# Fitting a nanobody to a charged helix and its neighbouring loops

A binder at this site had to cover a tyrosine and a proline while accommodating the acidic and basic side chains around them. Burying nonpolar surface generally helps association, but stripping water from an unpartnered charge is costly.

The target was a DNA-binding protein from the Bacillus cereus group: MNIQLEPSDIDVIVETIVGKLYEKLAPQMVELIGDLMQPDELLDKQRVYKEVFNCTATTFEDLYYSRPDFPVFDPGVRPDGSKAKLRFSRKAIEKWIAENGKTRSELF

The starting binder was a 114-residue nanobody: DVQLQESGGGLVQAGGSLRLSCAASGSISSLDIIGWWRQAPGKEREFVARINRSGIKTLADSVKGRFTISIDSAENTLALQMNRLKPEDTAVYYCFALEDSRYWGQGTQVTVSS

Modelled complex:
């Protein structure tokens, strides 16, 4: 008996196998692999205040960006001599938030 | 591109005052941040002061109470008023700006003699 698989059937089978393999890993291995496989995201300023802080541009600029230790990634100068736009690492900002939350315990 | 030109550096005795200016090629009001960094010989560049477009000022602890940062919108210049200068304030002072990129001036030398 010849079983003919459509290309879409092959895609579904592959997706199912991958999903089941991911589920069978130990919980701590799944978490570790997920963390290691998640690349950092370089955001523009708009995505930072909308997606990370969930605030207005003015609130972000006044409360967070005004701080001299706020993490900014400067890619530098392109090969053609023009300056690249500033980017913002999601992981660096999330670490910065966590660190500043701990230091705020000194307030009343 | 934003071009920044510092002026006002020089030699001054401890306890004295000095006023630095930074002229910008574009409107300062369109910048996210404008401010000052400094670099002493043999040291890494150090934050001094910055101001955002809302007028919120941030100064390094080492200069609070002695330095004042301000913007003159009519002249399109940033100023740093430095009072009660100490020999430790000796450095090259750089104007910087953040907009879509980070921009630096060429720097101006401030020397405070004891």
């Amino acid at each position: 008996m010849n079983i003919q698989l459509e290309p879409s059937d092959i895609d579904v089978i592959v997706e199912t196998i991958v999903g089941k393999l991911y589920e069978k890993l130990a919980p701590q291995m799944v978490e570790l692999i997920g963390d290691l496989m998640q690349p950092d995201e370089l955001l523009d300023k708009q995505r930072v205040y909308k997606e990370v802080f969930n605030c207005t541009a003015t609130t972000f600029e006044d409360l967070y960006y005004s701080r001299p230790d706020f993490p900014v990634f400067d890619p530098g100068v392109r090969p053609d001599g023009s300056k690249a736009k500033l980017r913002f690492s999601r992981k660096a900002i999330e670490k910065w938030i966590a660190e500043n939350g701990k230091t705020r315990s000194e307030l009343f | 591109d934003v071009q920044l030109q510092e002026s006002g550096g020089g030699l001054v005795q401890a306890g004295g005052s000095l006023r630095l200016s930074c002229a910008a090629s574009g409107s300062i009001s369109s910048l996210d941040i404008i401010g000052w960094w400094r670099q002493a010989p043999g040291k890494e560049r150090e934050f001094v002061a910055r101001i955002n477009r809302s007028g919120i000022k941030t100064l390094a602890d080492s200069v609070k109470g002695r330095f004042t940062i301000s913007i003159d919108s009519a002249e399109n210049t940033l100023a740093l008023q430095m009072n009660r200068l100490k020999p430790e304030d000796t450095a090259v002072y750089y104007c910087f700006a953040l907009e879509d990129s980070r921009y630096w001036g060429q720097g101006t030398q401030v020397t405070v003699s004891s």

All structures and binding changes here came from a computational model's assessment of predicted interfaces, not from measurement. Residues are numbered sequentially along each chain, without an antibody numbering scheme.

The target offered helical residues, including Lys45, Glu61, Asp62, Tyr65 and Ser66, and loop residues, including Pro68, Asp74 and Lys83 through Leu86. Each step modified the template, meaning the best design so far. Substituted residues always belong to the nanobody, and their contact partners to the target.

## Step 1: lysine in place of Arg50, threonine in place of Ser101

In CDR2, Arg50 hydrogen-bonded to the backbone of Tyr65 and Ser66 and lay against Ser66 and Pro68. In CDR3, Ser101 touched Lys83 and hydrogen-bonded to Ala84's backbone. The predicted binding verdict was strongly unfavorable. No reliable pose emerged, so these conservative-looking changes could be neither explained nor separated.

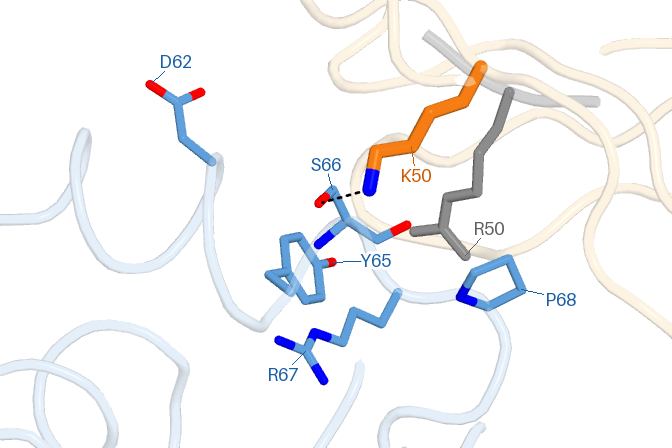
Lysine in place of Arg50 near Tyr65, Ser66 and Pro68, with the old side chain gray, the new orange and target residues blue. These views use one predicted model apiece and draw its polar contacts as dashes; some don't hold up in repeat predictions, and the text doesn't count them.

## Step 2: isoleucine in place of Asp32, glutamate in place of Arg102

Asp32, in CDR1, formed a salt bridge with Lys45 and touched Tyr65, but sat near the like-charged Glu61. Arg102, in CDR3, formed a salt bridge with Asp74. One would expect this variant to bind more tightly, and it became the template.

Ile32 rested against Glu61 and Tyr65. Glu102 touched Leu86 and made a backbone hydrogen bond to Lys83, though it lay near acidic Asp74. Elsewhere, the nanobody's Asp1 and Ile33 gained contacts, while Arg50 and Asn52 lost some. Relieving repulsion and covering the tyrosine may have outweighed two lost salt bridges, but neither substitution was tested alone.

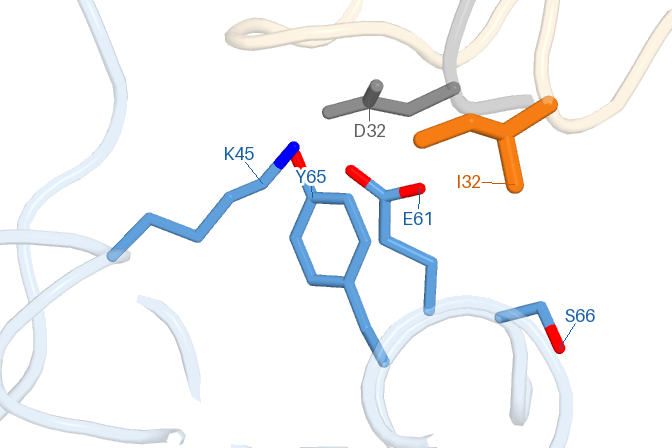
Isoleucine in place of Asp32, with Lys45, Glu61 and Tyr65.

## Step 3: isoleucine in place of Ser101

Ser101 still touched Lys83 and bonded to Ala84's backbone. According to the model, isoleucine left binding about the same, and serine stayed. Ile101 lay along Lys83, Ala84 and Lys85, perhaps compensating for the lost hydrogen bond and for Asp1's lost contacts with Lys83.

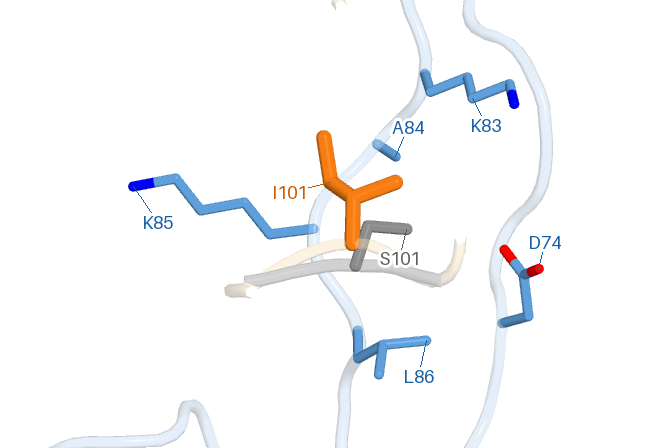
Isoleucine in place of Ser101, beside Lys83, Ala84 and Lys85.

## Step 4: glutamate in place of Leu98, threonine in place of Tyr103

Within CDR3, Leu98 leaned on Tyr65 and Tyr103 on Lys83. The computed verdict was sharply unfavorable. The model could not place the variant confidently. A charge beside the target's ring, or reduced cover for the lysine, might have been responsible.

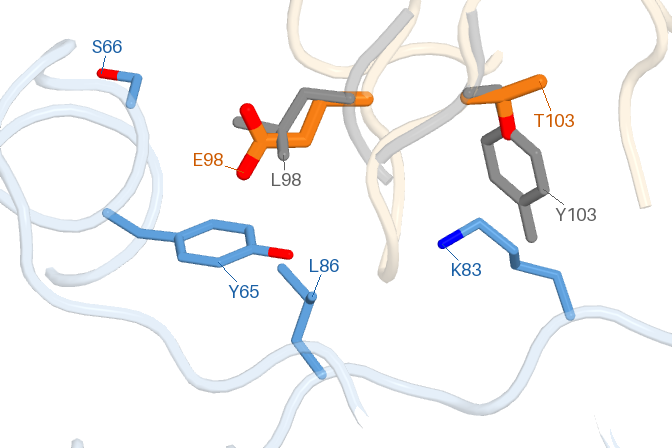
Glutamate in place of Leu98 and threonine in place of Tyr103, overlaid on the earlier pose near Tyr65 and Lys83.

## Step 5: threonine in place of Leu98, lysine in place of Glu99

Both original residues met Tyr65, Leu98 through packing and Glu99 through a backbone hydrogen bond. Much weaker binding was expected, and the pose was uncertain. Shrinking one side chain while reversing its neighbour's charge left two possible causes.

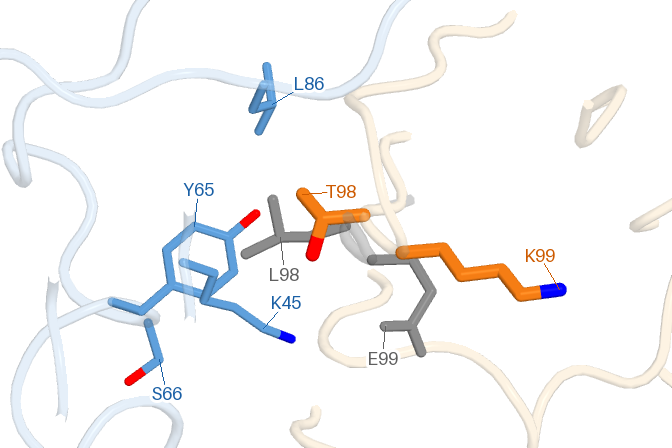
Threonine in place of Leu98 and lysine in place of Glu99, with Lys45 and Tyr65.

## Step 6: tryptophan in place of Leu98

Leucine's contact with Tyr65 was now probed alone. In the model, tryptophan greatly decreased binding, and no dependable pose remained. Being hydrophobic was apparently insufficient, perhaps because the broad, rigid indole did not fit.

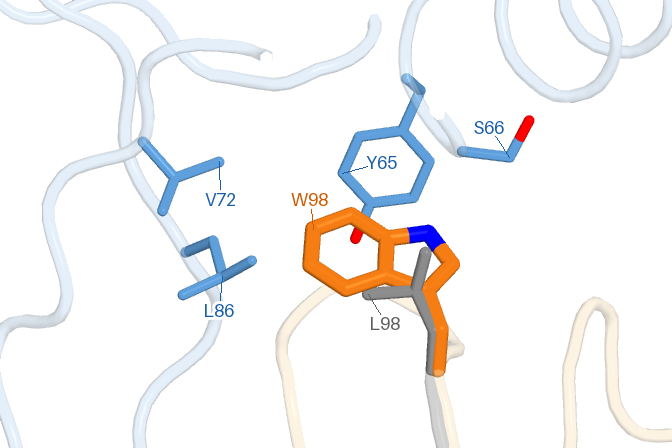
Tryptophan in place of Leu98, overlaid on the earlier pose near Tyr65 and Leu86.

## Step 7: glycine in place of Leu98, isoleucine in place of Ser101

Leu98 covered Tyr65, while Ser101 met Lys83 and Ala84. The prediction was heavily unfavorable, without a credible complex. Because Ile101 alone had been neutral, suspicion fell on glycine.

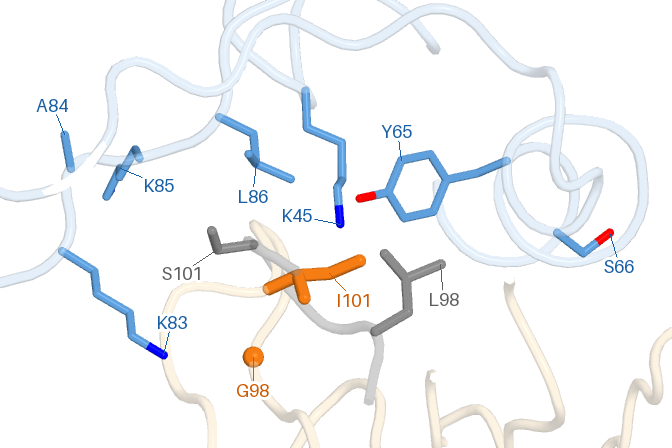
Glycine in place of Leu98 and isoleucine in place of Ser101, with Tyr65, Lys83 and Ala84.

## Step 8: histidine in place of Arg53, glycine in place of Glu99

Arg53, in CDR2, formed salt bridges with Glu61 and Asp62, and Glu99 made its backbone bond to Tyr65. One would expect far weaker binding from this variant, whose placement was unresolved. Shorter and mostly neutral, histidine would be a poor partner for two carboxylates, although glycine might also have loosened CDR3.

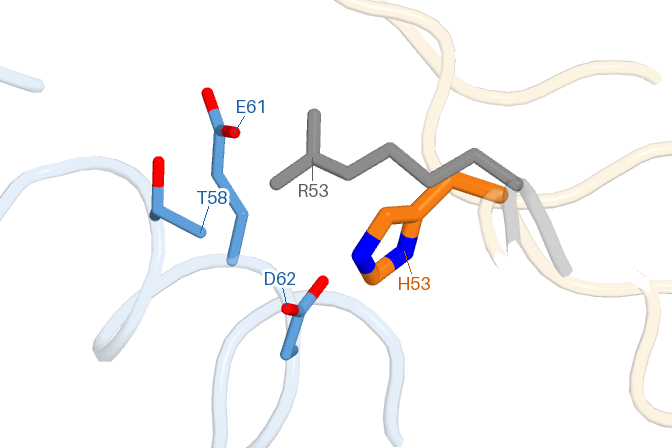
Histidine in place of Arg53, overlaid on the earlier pose near Glu61 and Asp62.

## Step 9: alanine in place of Leu98, glutamine in place of Tyr103

The original pair packed against Tyr65 and Lys83, respectively. Modelled binding fell steeply, with no trustworthy pose. Both substitutions removed nonpolar surface, so either could have mattered.

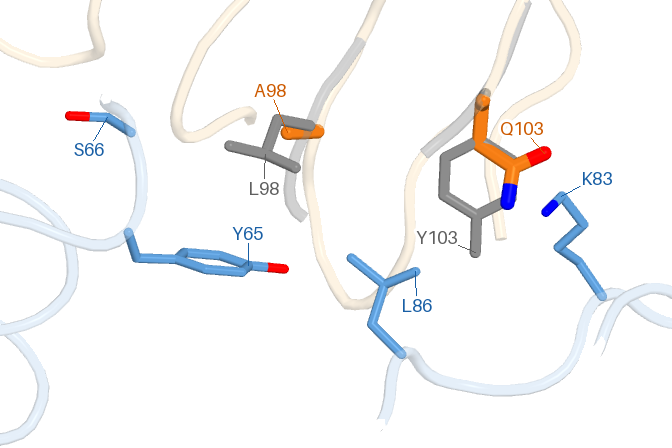
Alanine in place of Leu98 and glutamine in place of Tyr103, overlaid on the earlier pose near Tyr65 and Lys83.

## Step 10: glycine in place of Leu98

This step changed only the residue resting on Tyr65. The computed verdict was very unfavorable, and the pose was indeterminate. Glycine alone thus sufficed to account for step 7, probably through lost packing or added loop flexibility.

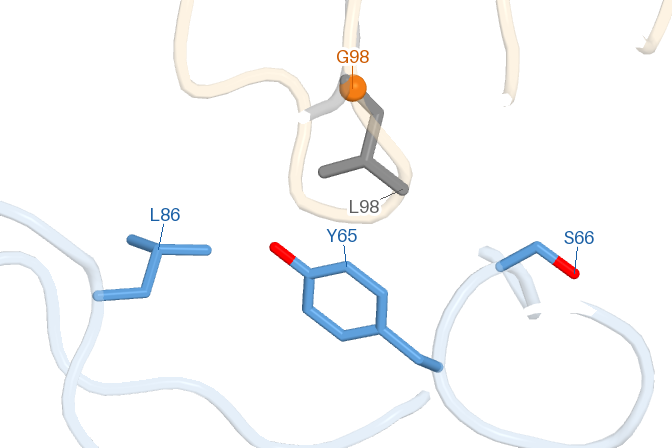
Glycine in place of Leu98, overlaid on the earlier pose near Tyr65.

## Step 11: aspartate in place of Glu99

Glu99 reached Tyr65 through a backbone hydrogen bond. The aspartate variant was expected to bind more tightly and became the template. Asp99 kept both the bond and the charge, so the contacts did not explain the gain.

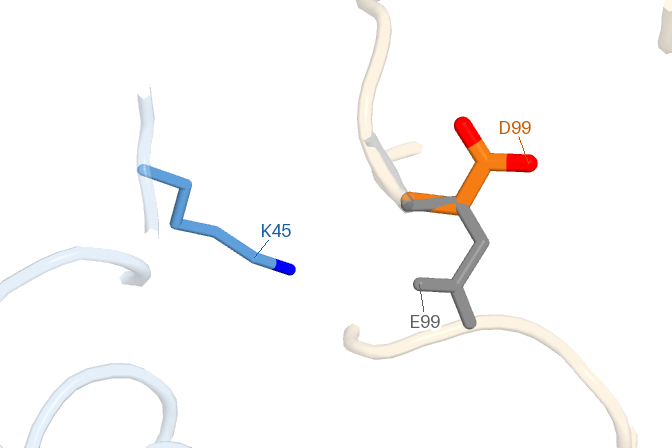
Aspartate in place of Glu99, with Lys45.

## Step 12: arginine in place of Ser101, leucine in place of Tyr103

Both original residues touched Lys83, and serine also bonded to Ala84. According to the model, binding dropped severely and no convincing pose survived. Arginine may have been repelled by the target's Lys83 and Lys85, or leucine may have replaced the ring poorly.

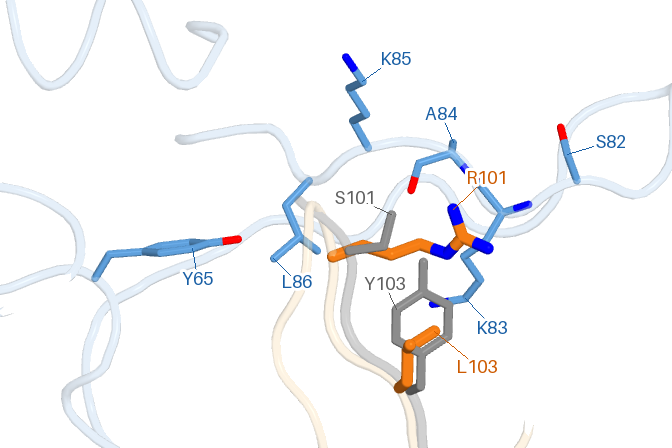
Arginine in place of Ser101 and leucine in place of Tyr103, overlaid on the earlier pose near Lys83, Ala84 and Lys85.

## Step 13: glutamine in place of Arg50, threonine in place of Lys57

Arg50 by now only hydrogen-bonded to Ser66's backbone, and Lys57, also in CDR2, had no persistent partner. The predicted verdict was favorable, and both substitutions entered the template. Gln50 preserved the bond, while Thr57 made no lasting contact. Position 50 evidently needed no positive charge, but the contacts left the improvement unexplained.

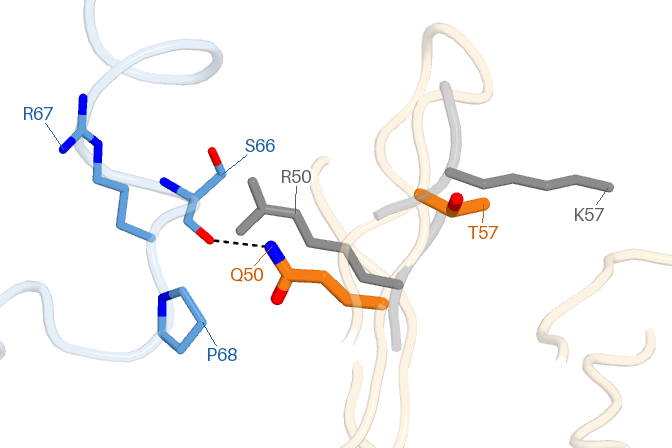
Glutamine in place of Arg50 and threonine in place of Lys57, with Ser66 and Pro68.

## Step 14: glutamate in place of Arg53

Arg53 lay against Glu61 and paired with both Glu61 and Asp62. One would expect this variant to bind far more weakly. Glu53 made no sustained contact, and the nanobody's Asp100 no longer sat near Glu61. Turning attraction into repulsion probably displaced the binder.

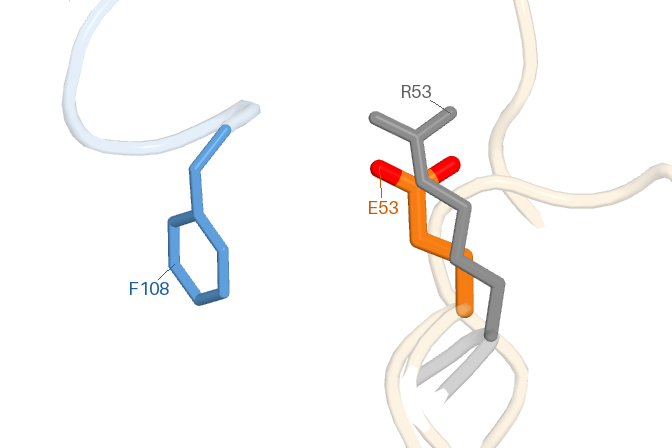
Glutamate in place of Arg53, with Phe108 and the old binder overlaid on the new pose.

## Step 15: phenylalanine in place of Leu98, glycine in place of Tyr103

Leu98 still met Tyr65, and Tyr103 met Lys83. Computed binding decreased greatly, leaving the geometry in doubt. Adding one ring while deleting another meant neither change could be blamed individually.

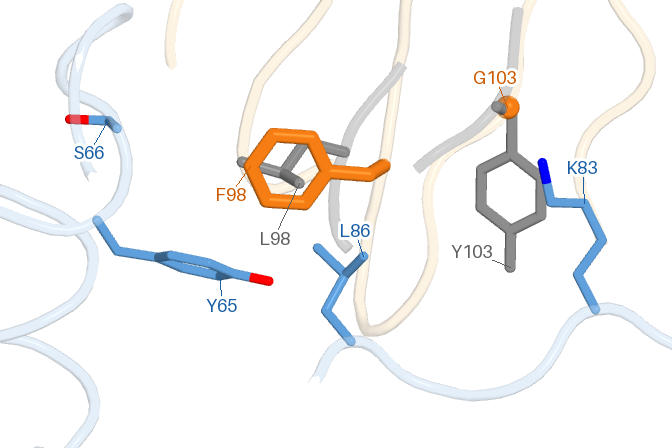
Phenylalanine in place of Leu98 and glycine in place of Tyr103, with Tyr65 and Lys83.

## Step 16: aspartate in place of Ile32, tyrosine in place of Leu98

Both original residues touched Tyr65, and Ile32 also touched Glu61. The modelled verdict was deeply unfavorable, with no settled pose. Restored repulsion from Glu61, extra bulk at position 98, or both could have contributed.

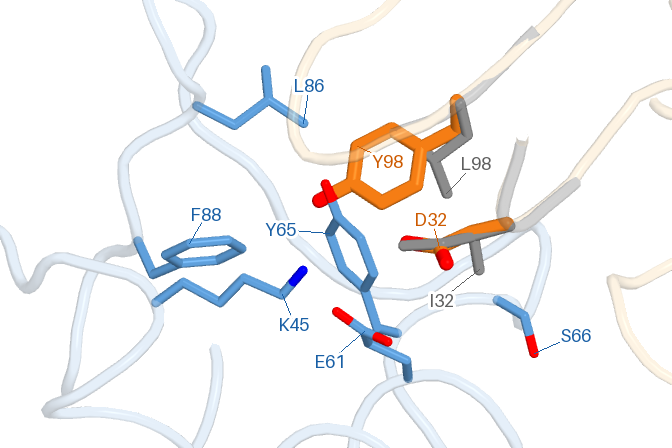
Aspartate in place of Ile32 and tyrosine in place of Leu98, overlaid on the earlier pose near Glu61 and Tyr65.

## Step 17: serine in place of Glu102

Glu102 touched Leu86, made a backbone bond to Lys83 and sat near Asp74. The serine variant was expected to bind about as tightly, so glutamate stayed. Ser102 kept both contacts without the like-charge pairing, suggesting that this charge mattered little.

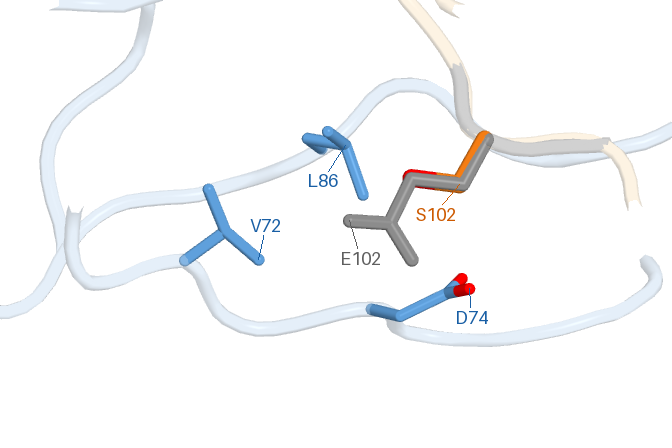
Serine in place of Glu102, with Asp74 and Leu86.

## The resulting design

The best design, from step 13, carried Ile32, Gln50, Thr57, Asp99 and Glu102. It had a confidently modelled interface and far better predicted binding than the start.

Its sequence was: DVQLQESGGGLVQAGGSLRLSCAASGSISSLIIIGWWRQAPGKEREFVAQINRSGITTLADSVKGRFTISIDSAENTLALQMNRLKPEDTAVYYCFALDDSEYWGQGTQVTVSS

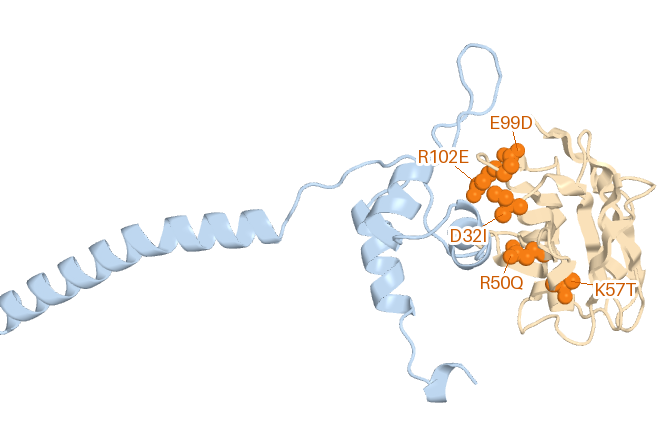
The final complex, with the target pale blue, the binder pale orange and substituted side chains as orange spheres.

## What this target asked of a binder

The predictions favored leucine at binder position 98, against the target's Tyr65. Every variant replacing it fared far worse, although only glycine and tryptophan were tested alone. They also favored arginine at 53, facing Glu61 and Asp62.

The best model had nonpolar Ile32 beside Tyr65, a neutral hydrogen-bond donor at 50 for Ser66, and framework Trp37 and Phe47 against Pro68. In CDR3, aspartate was preferred to glutamate at 99, and Asp100 paired with Lys45 and bonded to Leu86's backbone. Tyr103, against Lys83, seemed worth keeping, though it was never varied alone. Position 101 accepted serine or isoleucine, and 102 glutamate or serine.

Above all, the predictions argued against shrinking or enlarging Leu98, and against presenting an acid at position 53 to the target's acidic pair.